The target is the bacterial enzyme acyl-[acyl-carrier-protein]--UDP-N-acetylglucosamine O-acyltransferase, possibly a single domain of it, and the binder is a nanobody. Residues are numbered sequentially along each chain.

Target sequence: MTTHQTSIISNNATIGGNVSIGQFTTIYDNVIIGDNVTIEGYCEIGVSNNLSEGLPLYIGNNSHIRSHSIFYEGSKFEEGLVTGHRVTVREKTAAEKICR

Starting nanobody, the first baseline: QVQLQESGGGLVQAGGSLRLSCAASGSLDRLSTLGWYRQAPGKQRELVAVIIYEHTKYADSVKGRFTISRDNAKNTVYLQMDSLRPEDTAVYYCNAYPDSDLRDGYWGQGTQVTVSS

A model of the two together, with the target as the first chain:
Amino acid sequence: MTTHQTSIISNNATIGGNVSIGQFTTIYDNVIIGDNVTIEGYCEIGVSNNLSEGLPLYIGNNSHIRSHSIFYEGSKFEEGLVTGHRVTVREKTAAEKICR
Amino acid sequence: QVQLQESGGGLVQAGGSLRLSCAASGSLDRLSTLGWYRQAPGKQRELVAVIIYEHTKYADSVKGRFTISRDNAKNTVYLQMDSLRPEDTAVYYCNAYPDSDLRDGYWGQGTQVTVSS
């Protein structure tokens, strides 16, 4: 896993191999990240609230999350998710609804 | 369409164990997200344990005591509950979600677990 000194990564998160985490990105507790994932800087990954019903955020293999994005917990993205910058992904969101 | 039925609940002394089963009417192969929730009287339903593909996650209150598992040959999901406490008393619900999203889940009717002190 490649990180920056300004990244904050929860010890409770499950993170696969060959993952890159950008500067000022936070990975929260209830998060599962697969292999070969890039998360750019200034992201909030796995923000909790009660709408998720406790379900984790799952980001599958080979995904690329662009900068300044906010992902709540409670969504599952199999593999190959690619986003645009500054997306907000609410709980229980399907991949086709995310701007690229 | 999948139907889920929980079993294995009952009355148990604190410190004891129970194993809950959730039988599915169809194959579990296309249900990548399988979970157990519980609801105690006067409380909101809470996630206890979940399987997403090969990963498991547990609520902090049950870590180290509960184990979720699946047996695809029997189309069954299990919750092994050890070192039970009175605060584990609740109705336990099995649920499952299709591979594609977490909105259209299938739910069981629930099984009561009562842990006496």
């Amino acid at each position: 896993m490649t990180t920056h000194q300004t990244s904050i990564i929860s010890n409770n998160a499950t993170i696969g191999g060959n993952v890159s985490i950008g500067q000022f990105t936070t990975i929260y507790d209830n998060v599962i990240i697969g292999d070969n994932v890039t998360i750019e800087g200034y992201c909030e990954i796995g923000v909790s609230n009660n709408l998720s019903e406790g379900l984790p955020l799952y980001i599958g293999n080979n995904s690329h999350i662009r900068s300044h994005s906010i992902f709540y917990e409670g969504s599952k993205f199999e593999e190959g998710l690619v986003t645009g910058h500054r997306v907000t992904v609410r709980e229980k969101t399907a991949a086709e609804k995310i701007c690229r | 369409q999948v139907q889920l039925q929980e079993s294995g609940g009952g009355l148990v002394q604190a410190g004891g164990s129970l194993r809950l089963s959730c039988a599915a009417s169809g194959s579990l192969d296309r249900l990548s997200t399988l979970g157990w929730y519980r609801q105690a009287p006067g409380k909101q339903r809470e996630l206890v344990a979940v399987i997403i593909y090969e990963h498991t996650k547990y609520a902090d209150s049950v870590k180290g005591r509960f184990t979720i598992s699946r047996d695809n040959a029997k189309n069954t999901v299990y919750l092994q509950m050890d070192s039970l406490r009175p605060e584990d008393t609740a109705v336990y619900y099995c649920n499952a979600y299709p591979d594609s999203d977490l909105r259209d889940g299938y739910w069981g009717q629930g099984t009561q677990v009562t842990v006496s002190s």

Every structure here is a computed model, and every reported effect rests on how a structure prediction model rates the interface, not on a measurement.

### Mutant 1: S32N + Y53R + D99E

Introduced into this binder, S32N + Y53R + D99E is predicted to be a large setback for binding. The baseline stays as it is. In that baseline, S32 in CDR1 hydrogen-bonds to the target's K76, Y53 in CDR2 packs against the target's Y58 and K76 and hydrogen-bonds to its E78, and the backbone of D99 in CDR3 hydrogen-bonds to K76. The mutant gives no reliable placement on the target, so its new contacts cannot be read. Y53R may contribute by bringing a positive charge towards the positively charged K76, but the three mutations are not separated.

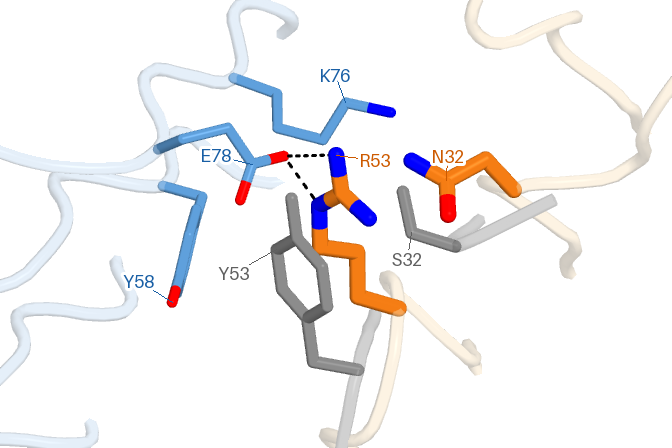
S32N and Y53R in close-up, with the old side chains gray, the new ones orange and the target's Y58, K76 and E78 blue. Dashes in these pictures mark polar contacts in a single prediction; the text follows the consensus of the predictions, so the two can differ.

### Mutant 2: I52T + Y53F + D99P

Checked in silico, I52T + Y53F + D99P looks like a severe binder downgrade, and the baseline is kept. I52, in CDR2, packs against the target's P56, Y58 and K76. Its neighbor Y53 covers Y58 and K76 and hydrogen-bonds to E78, while D99 offers its backbone to K76. The modelled complex is again too uncertain to show what replaces these contacts. One plausible factor is I52T, which puts a smaller, more polar side chain where a greasy one packs. The result belongs to all three mutations together.

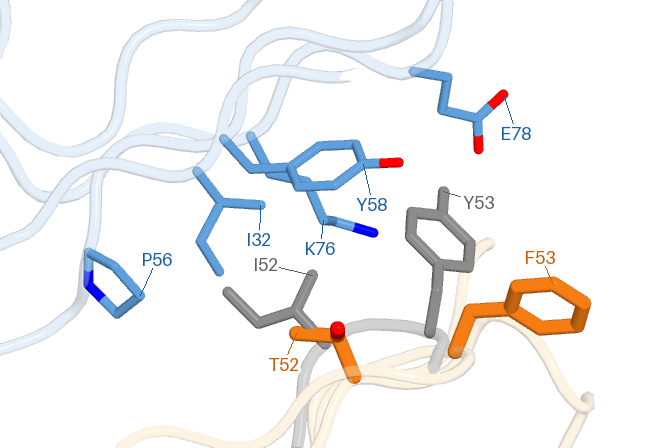
I52T and Y53F laid onto the earlier design's pose, near the target's I32, P56, Y58, K76 and E78.

### Mutant 3: Y53H + H55L + Y97D

Swap in Y53H + H55L + Y97D and the binder ends up, by prediction, a weaker binder; the baseline does not change. This time the pose is readable. H53 keeps the hydrogen bond to the target's E78 and the packing on Y58, but loses K76. In CDR2, H55 packs on the target's I32 and Y58, whereas L55 reaches only I32. In CDR3, Y97 packs on the target's L55, and D97 merely grazes K76. New hydrogen bonds from S32 to E78 and from T33 to K76 do not make up the difference. The likeliest reason is lost packing, since both aromatic side chains give way to smaller ones, though no single mutation can be blamed.

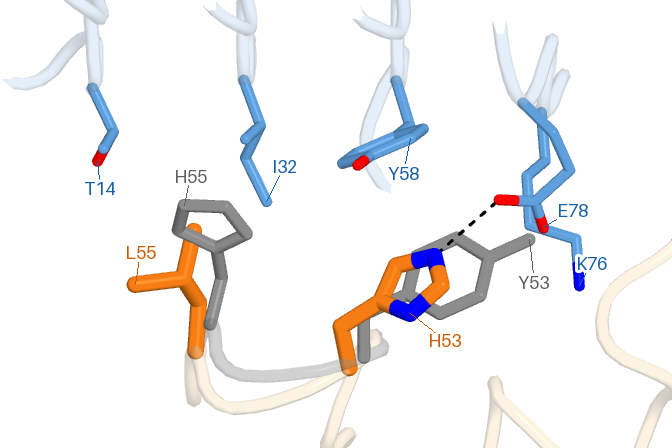
Y53H and H55L in close-up, with the target's T14, I32, Y58, K76 and E78.

### Mutant 4: K57F + L102Q

Flagging K57F + L102Q: probably much looser than the baseline, which remains in place. K57, in CDR2, hydrogen-bonds to the backbone of the target's N12 and packs along I32 and P56. L102, in CDR3, packs on the target's L55, S75 and K76. No trustworthy pose emerges for the mutant, so the fate of these contacts is unknown. L102Q may matter because it places a polar group where a greasy side chain packs, but K57F could equally be responsible.

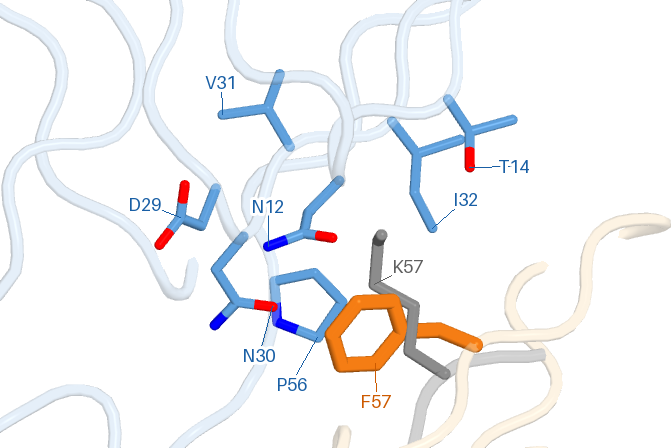
K57F in close-up, with the target's N12, T14, D29, N30, V31, I32 and P56.

### Mutant 5: V50L

Introduced into this binder, V50L is predicted to be an improvement for binding, and it is carried forward into the baseline. V50 sits in CDR2 and packs on the target's P56. The longer L50 packs on both P56 and L55. Elsewhere, T33 gains a hydrogen bond to K76, while Y53 loses its hydrogen bond to E78, K57 loses the one to the backbone of N12, and L47 no longer packs on L55. The gain probably comes from leucine's extra greasy surface against two greasy target residues. As a lone mutation, V50L can take the credit.

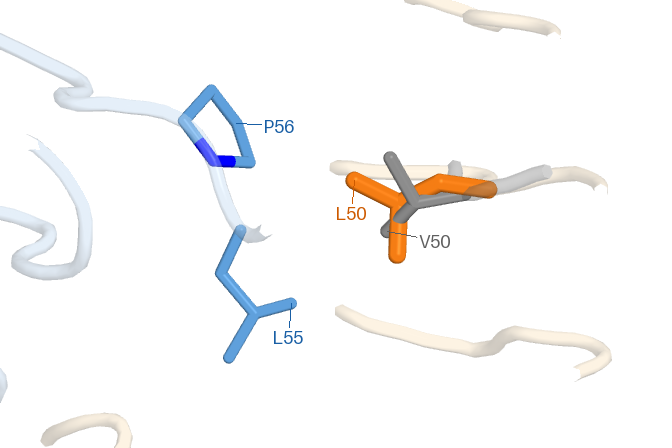
V50L in close-up, with the target's L55 and P56.

### Mutant 6: L50Q

Checked in silico, L50Q looks like a drastic binder downgrade, and L50 stays in the baseline. The position is the one just changed, where leucine packs on the target's L55 and P56. Glutamine is similar in length but polar, and with it the model no longer settles on a dependable pose. The probable reason is that the polar end of glutamine is poorly suited to a greasy patch. Because nothing else changes, the predicted loss belongs to this mutation.

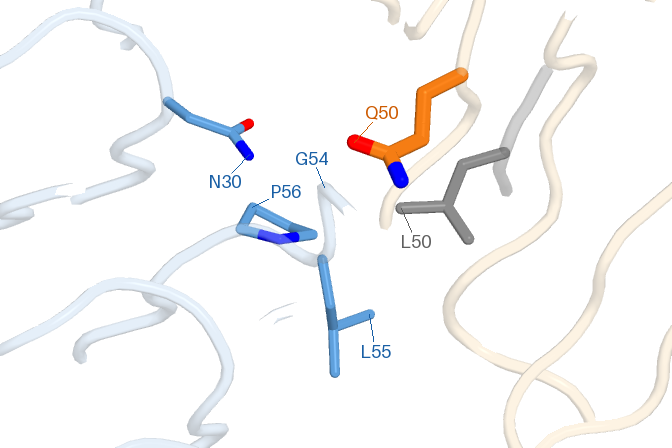
L50Q in close-up, with the target's N30, G54, L55 and P56.

### Mutant 7: S32P + Y97F + D101R

Swap in S32P + Y97F + D101R and the binder ends up a far weaker binder, according to the prediction. The baseline is unchanged. S32 hydrogen-bonds to the target's K76, Y97 packs on L55, and D101, in CDR3, lies lightly against K76 and A94. The mutant's position on the target is not predicted with confidence, so no new contacts can be described. D101R may hurt by placing a positive charge near K76. S32P also removes a side chain that hydrogen-bonds there, and the mutant cannot tell the two effects apart.

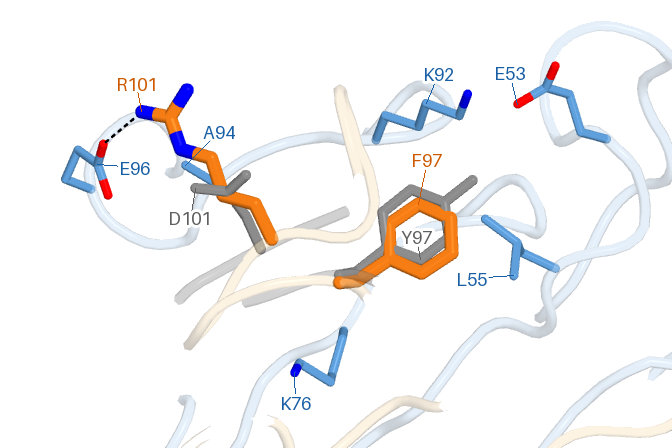
Y97F and D101R in close-up, with the target's E53, L55, K76, K92, A94 and E96.

### Mutant 8: L50W + D99E

Flagging L50W + D99E: probably far looser than the baseline, which keeps L50 and D99. L50 packs on the target's L55 and P56, while D99 makes only slight contact with K76. The model finds no pose it can stand behind for the mutant. Tryptophan is greasy enough for this patch, so its much larger size is a more likely problem than its polarity. That remains tentative, because D99E changes at the same time.

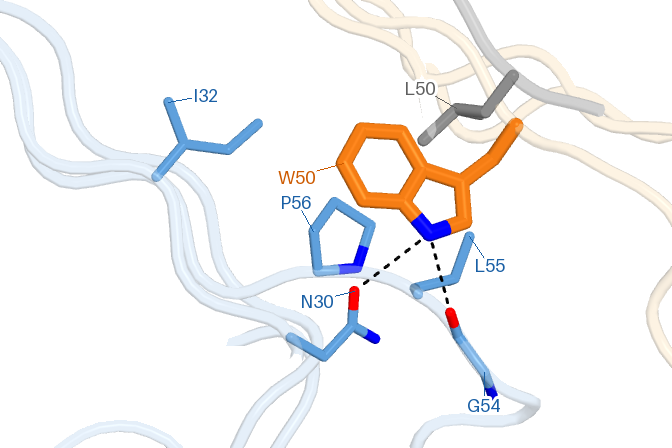
L50W in close-up, with the target's N30, I32, G54, L55 and P56.

### Mutant 9: Y53F + D99R

Introduced into this binder, Y53F + D99R is predicted to be an improvement for binding, and both mutations join the baseline. F53 packs on the target's Y58, K76 and E78 just as Y53 does. The larger change is in CDR3, where D99 hardly touches K76 but R99 forms a salt bridge with E78 and packs on E96. H55 also regains packing on Y58, and K57 hydrogen-bonds to N30, while Y37 stops packing on E53. Arginine's positive charge beside two acidic target residues is the likely source of the gain, although the two mutations are not tested apart.

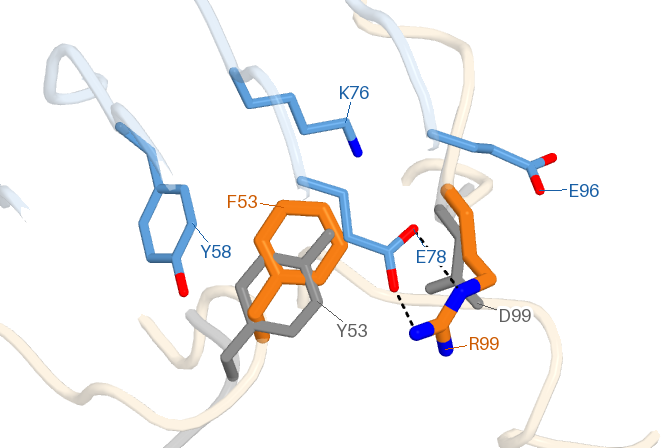
Y53F and D99R in close-up, with the target's Y58, K76, E78 and E96.

### Mutant 10: R30S + S32D + S100G

Checked in silico, R30S + S32D + S100G looks like a binder upgrade, and all three mutations enter the baseline. Position 30, in CDR1, has no steady contact with the target before or after. At position 32, serine's hydrogen bond to K76 becomes a salt bridge from aspartate, though D32 also sits near the like-charged E78. In CDR3, S100 packs on E96 and G100 makes only light contact. R99 now bridges to E96 as well as E78, and R103 hydrogen-bonds to the backbone of K92. The pairing of opposite charges at D32 and K76 may explain part of the gain, but the mutant does not isolate it.

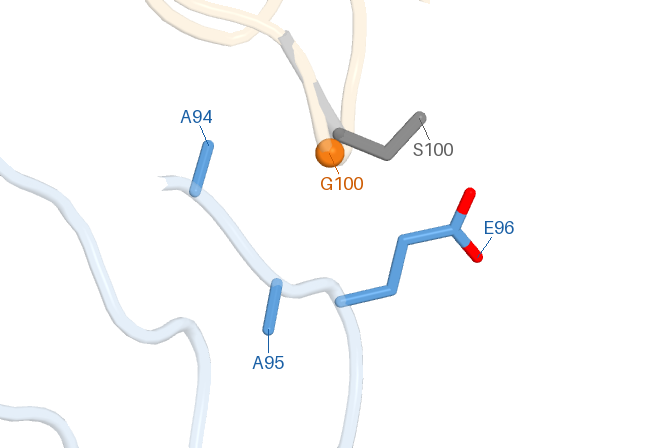
S100G in close-up, with the target's A94, A95 and E96.

### Mutant 11: T33Q

Swap in T33Q and the binder ends up a much weaker binder in the prediction, so T33 stays. T33, in CDR1, hydrogen-bonds to the target's K76. The longer Q33 only brushes K76 and L55. D32 now packs on K76, but R103 loses its hydrogen bond to the backbone of K92. The likely cause is that glutamine, though still polar, does not replace threonine's hydrogen bond.

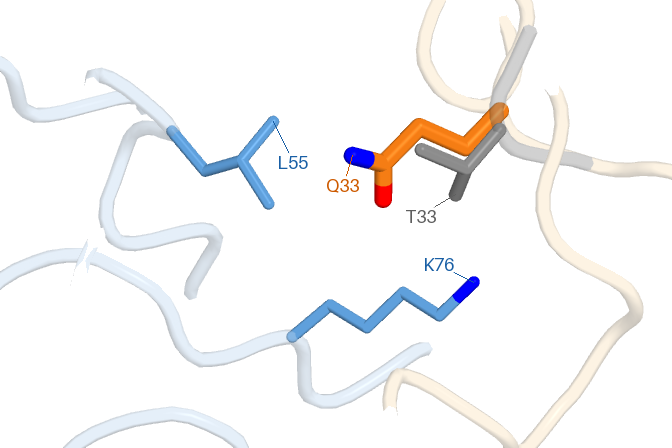
T33Q in close-up, with the target's L55 and K76.

### Mutant 12: T33W

Flagging T33W: probably far looser than the baseline, which again keeps T33. The contacts alone would suggest otherwise. W33 packs on the target's L55, P56, Y58 and K76, Y97 packs on L55, and Y37 hydrogen-bonds to the backbone of E53. Against that, the hydrogen bond from position 33 to K76 disappears, F53 no longer packs on K76, and R103 lets go of the K92 backbone. Tryptophan's bulk may disturb its neighbors more than its own packing repays.

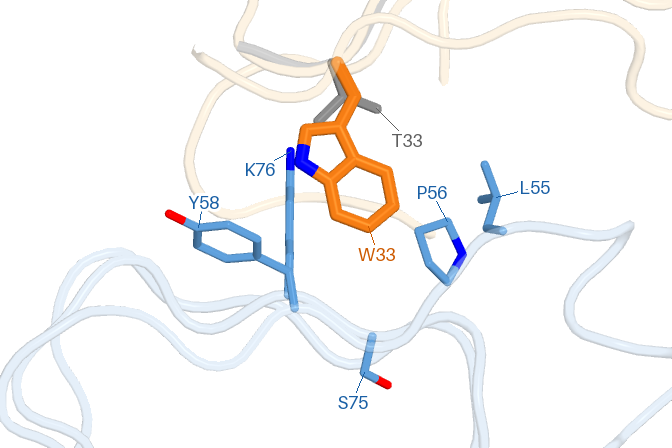
T33W in close-up, with the target's L55, P56, Y58, S75 and K76.

### Mutant 13: K57Q

Introduced into this binder, K57Q is predicted to be a neutral change for binding, and the baseline keeps K57. Lysine here packs on the target's I32 and P56, and glutamine packs on the same two residues. No other contact changes. The positive charge therefore seems to add little at this position, where packing along the side chain is what both residues share.

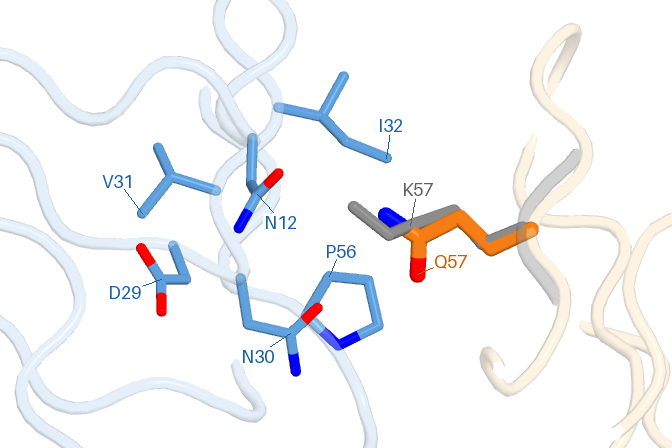
K57Q in close-up, with the target's N12, D29, N30, V31, I32 and P56.

### Mutant 14: Y97R

Checked in silico, Y97R looks like a steep binder downgrade, and Y97 is retained. In the current baseline, Y97 lies lightly against the target's E53, L55, K76 and K92. R97 forms a salt bridge with E53 and packs on L55, which looks favorable on its own. However, R45, in the framework, loses its own salt bridge with E53, and R103 loses the K92 backbone. The new arginine also sits close to the like-charged K92. The mutation thus appears to trade one salt bridge for another while adding repulsion.

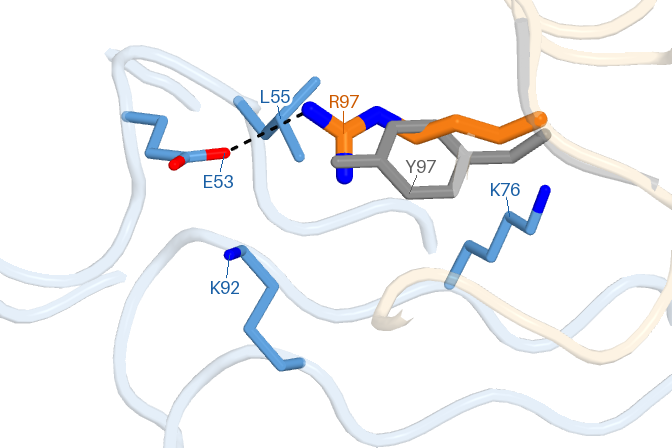
Y97R in close-up, with the target's E53, L55, K76 and K92.

### Mutant 15: Y97E + P98Y

Swap in Y97E + P98Y and the binder ends up, as modelled, a far weaker binder; neither mutation is kept. E97 gains a salt bridge with the target's K76. Next to it, P98 hydrogen-bonds to K76 through its backbone, and Y98 loses that bond, leaving only a glancing contact. K57 stops packing on P56, and R99 stops packing on E96. The new salt bridge probably does not cover these losses, but the mutant cannot show which mutation costs more.

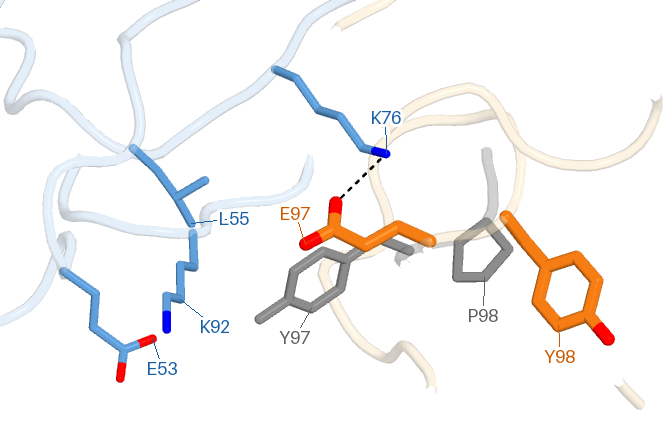
Y97E and P98Y in close-up, with the target's E53, L55, K76 and K92.

### Mutant 16: T33S + R99G

Flagging T33S + R99G: probably much looser than the baseline, which holds on to T33 and R99. S33 has no steady contact with the target, so the hydrogen bond to K76 is gone. G99 only skims K76, where R99 forms salt bridges with E78 and E96. D101 also loses its backbone hydrogen bond to K76. Removing arginine's charge and length beside two acidic residues is a likely reason, with T33S possibly adding to it.

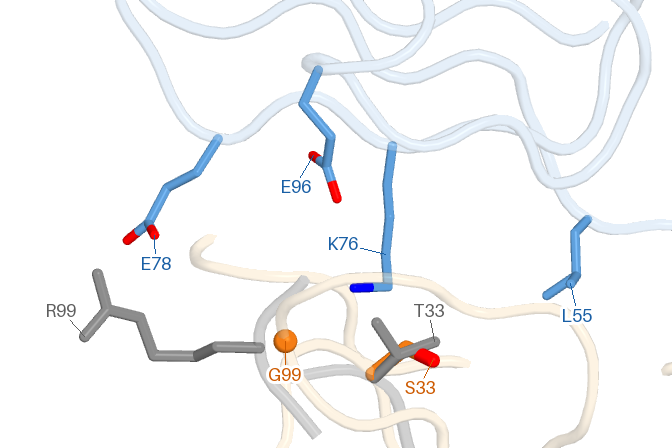
T33S and R99G in close-up, with the target's L55, K76, E78 and E96.

### Mutant 17: K57Q + Y97E

Introduced into this binder, K57Q + Y97E is predicted to be a setback for binding, and the baseline stands. Q57 packs on the target's P56 but no longer on I32. E97 packs on K76 and forms a salt bridge with it, and D101 gains contacts with A94 and A95. Meanwhile, R99 loses both its packing on E96 and its salt bridge there. Since K57Q alone is predicted neutral, Y97E probably accounts for most of the loss, perhaps by drawing the loop's charged contacts away from E96.

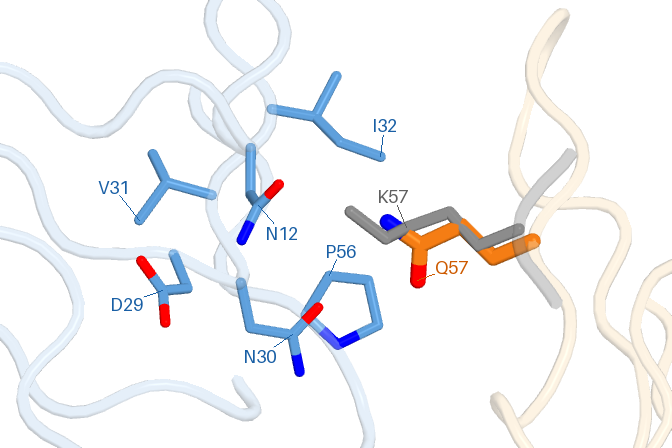
K57Q in close-up, with the target's N12, D29, N30, V31, I32 and P56.

### The final design

The best design overall is mutant 10, which carries R30S, S32D, V50L, Y53F, D99R and S100G relative to the start. It is predicted to bind far better than the starting nanobody, with a confidently modelled interface.

Final nanobody sequence: QVQLQESGGGLVQAGGSLRLSCAASGSLDSLDTLGWYRQAPGKQRELVALIIFEHTKYADSVKGRFTISRDNAKNTVYLQMDSLRPEDTAVYYCNAYPRGDLRDGYWGQGTQVTVSS

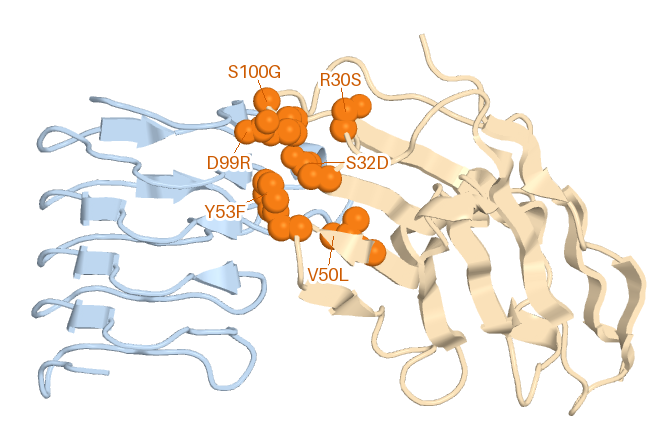
The whole final complex, with the target pale blue, the binder pale orange and the side chains that differ from the start shown as orange spheres.

### What this target wants from a binder

The predictions favor a greasy center flanked by well-placed charges. Position 50 calls for a mid-sized greasy side chain against the target's L55 and P56: leucine is preferred to valine, glutamine is strongly disfavored, and tryptophan looks too large, though it is tested only alongside D99E. Position 53 suits an aromatic ring over Y58 and K76. Phenylalanine appears in both a favored and a disfavored combination, so its own effect is unsettled.

The target's acidic E78 and E96 favor a long, positively charged side chain at position 99. Its K76 favors a hydrogen bond from T33 and probably a negative charge at position 32. T33 tolerates neither glutamine nor tryptophan in the predictions, and serine fares badly alongside R99G. Position 57 is more forgiving, with lysine and glutamine equivalent when tested alone.

Y97 is best left alone: arginine is strongly disfavored there, and every combination that replaces this tyrosine is predicted to weaken binding. The main things to avoid are polar groups against L55 and P56, bulk at position 33, and new charged contacts that pull existing ones apart.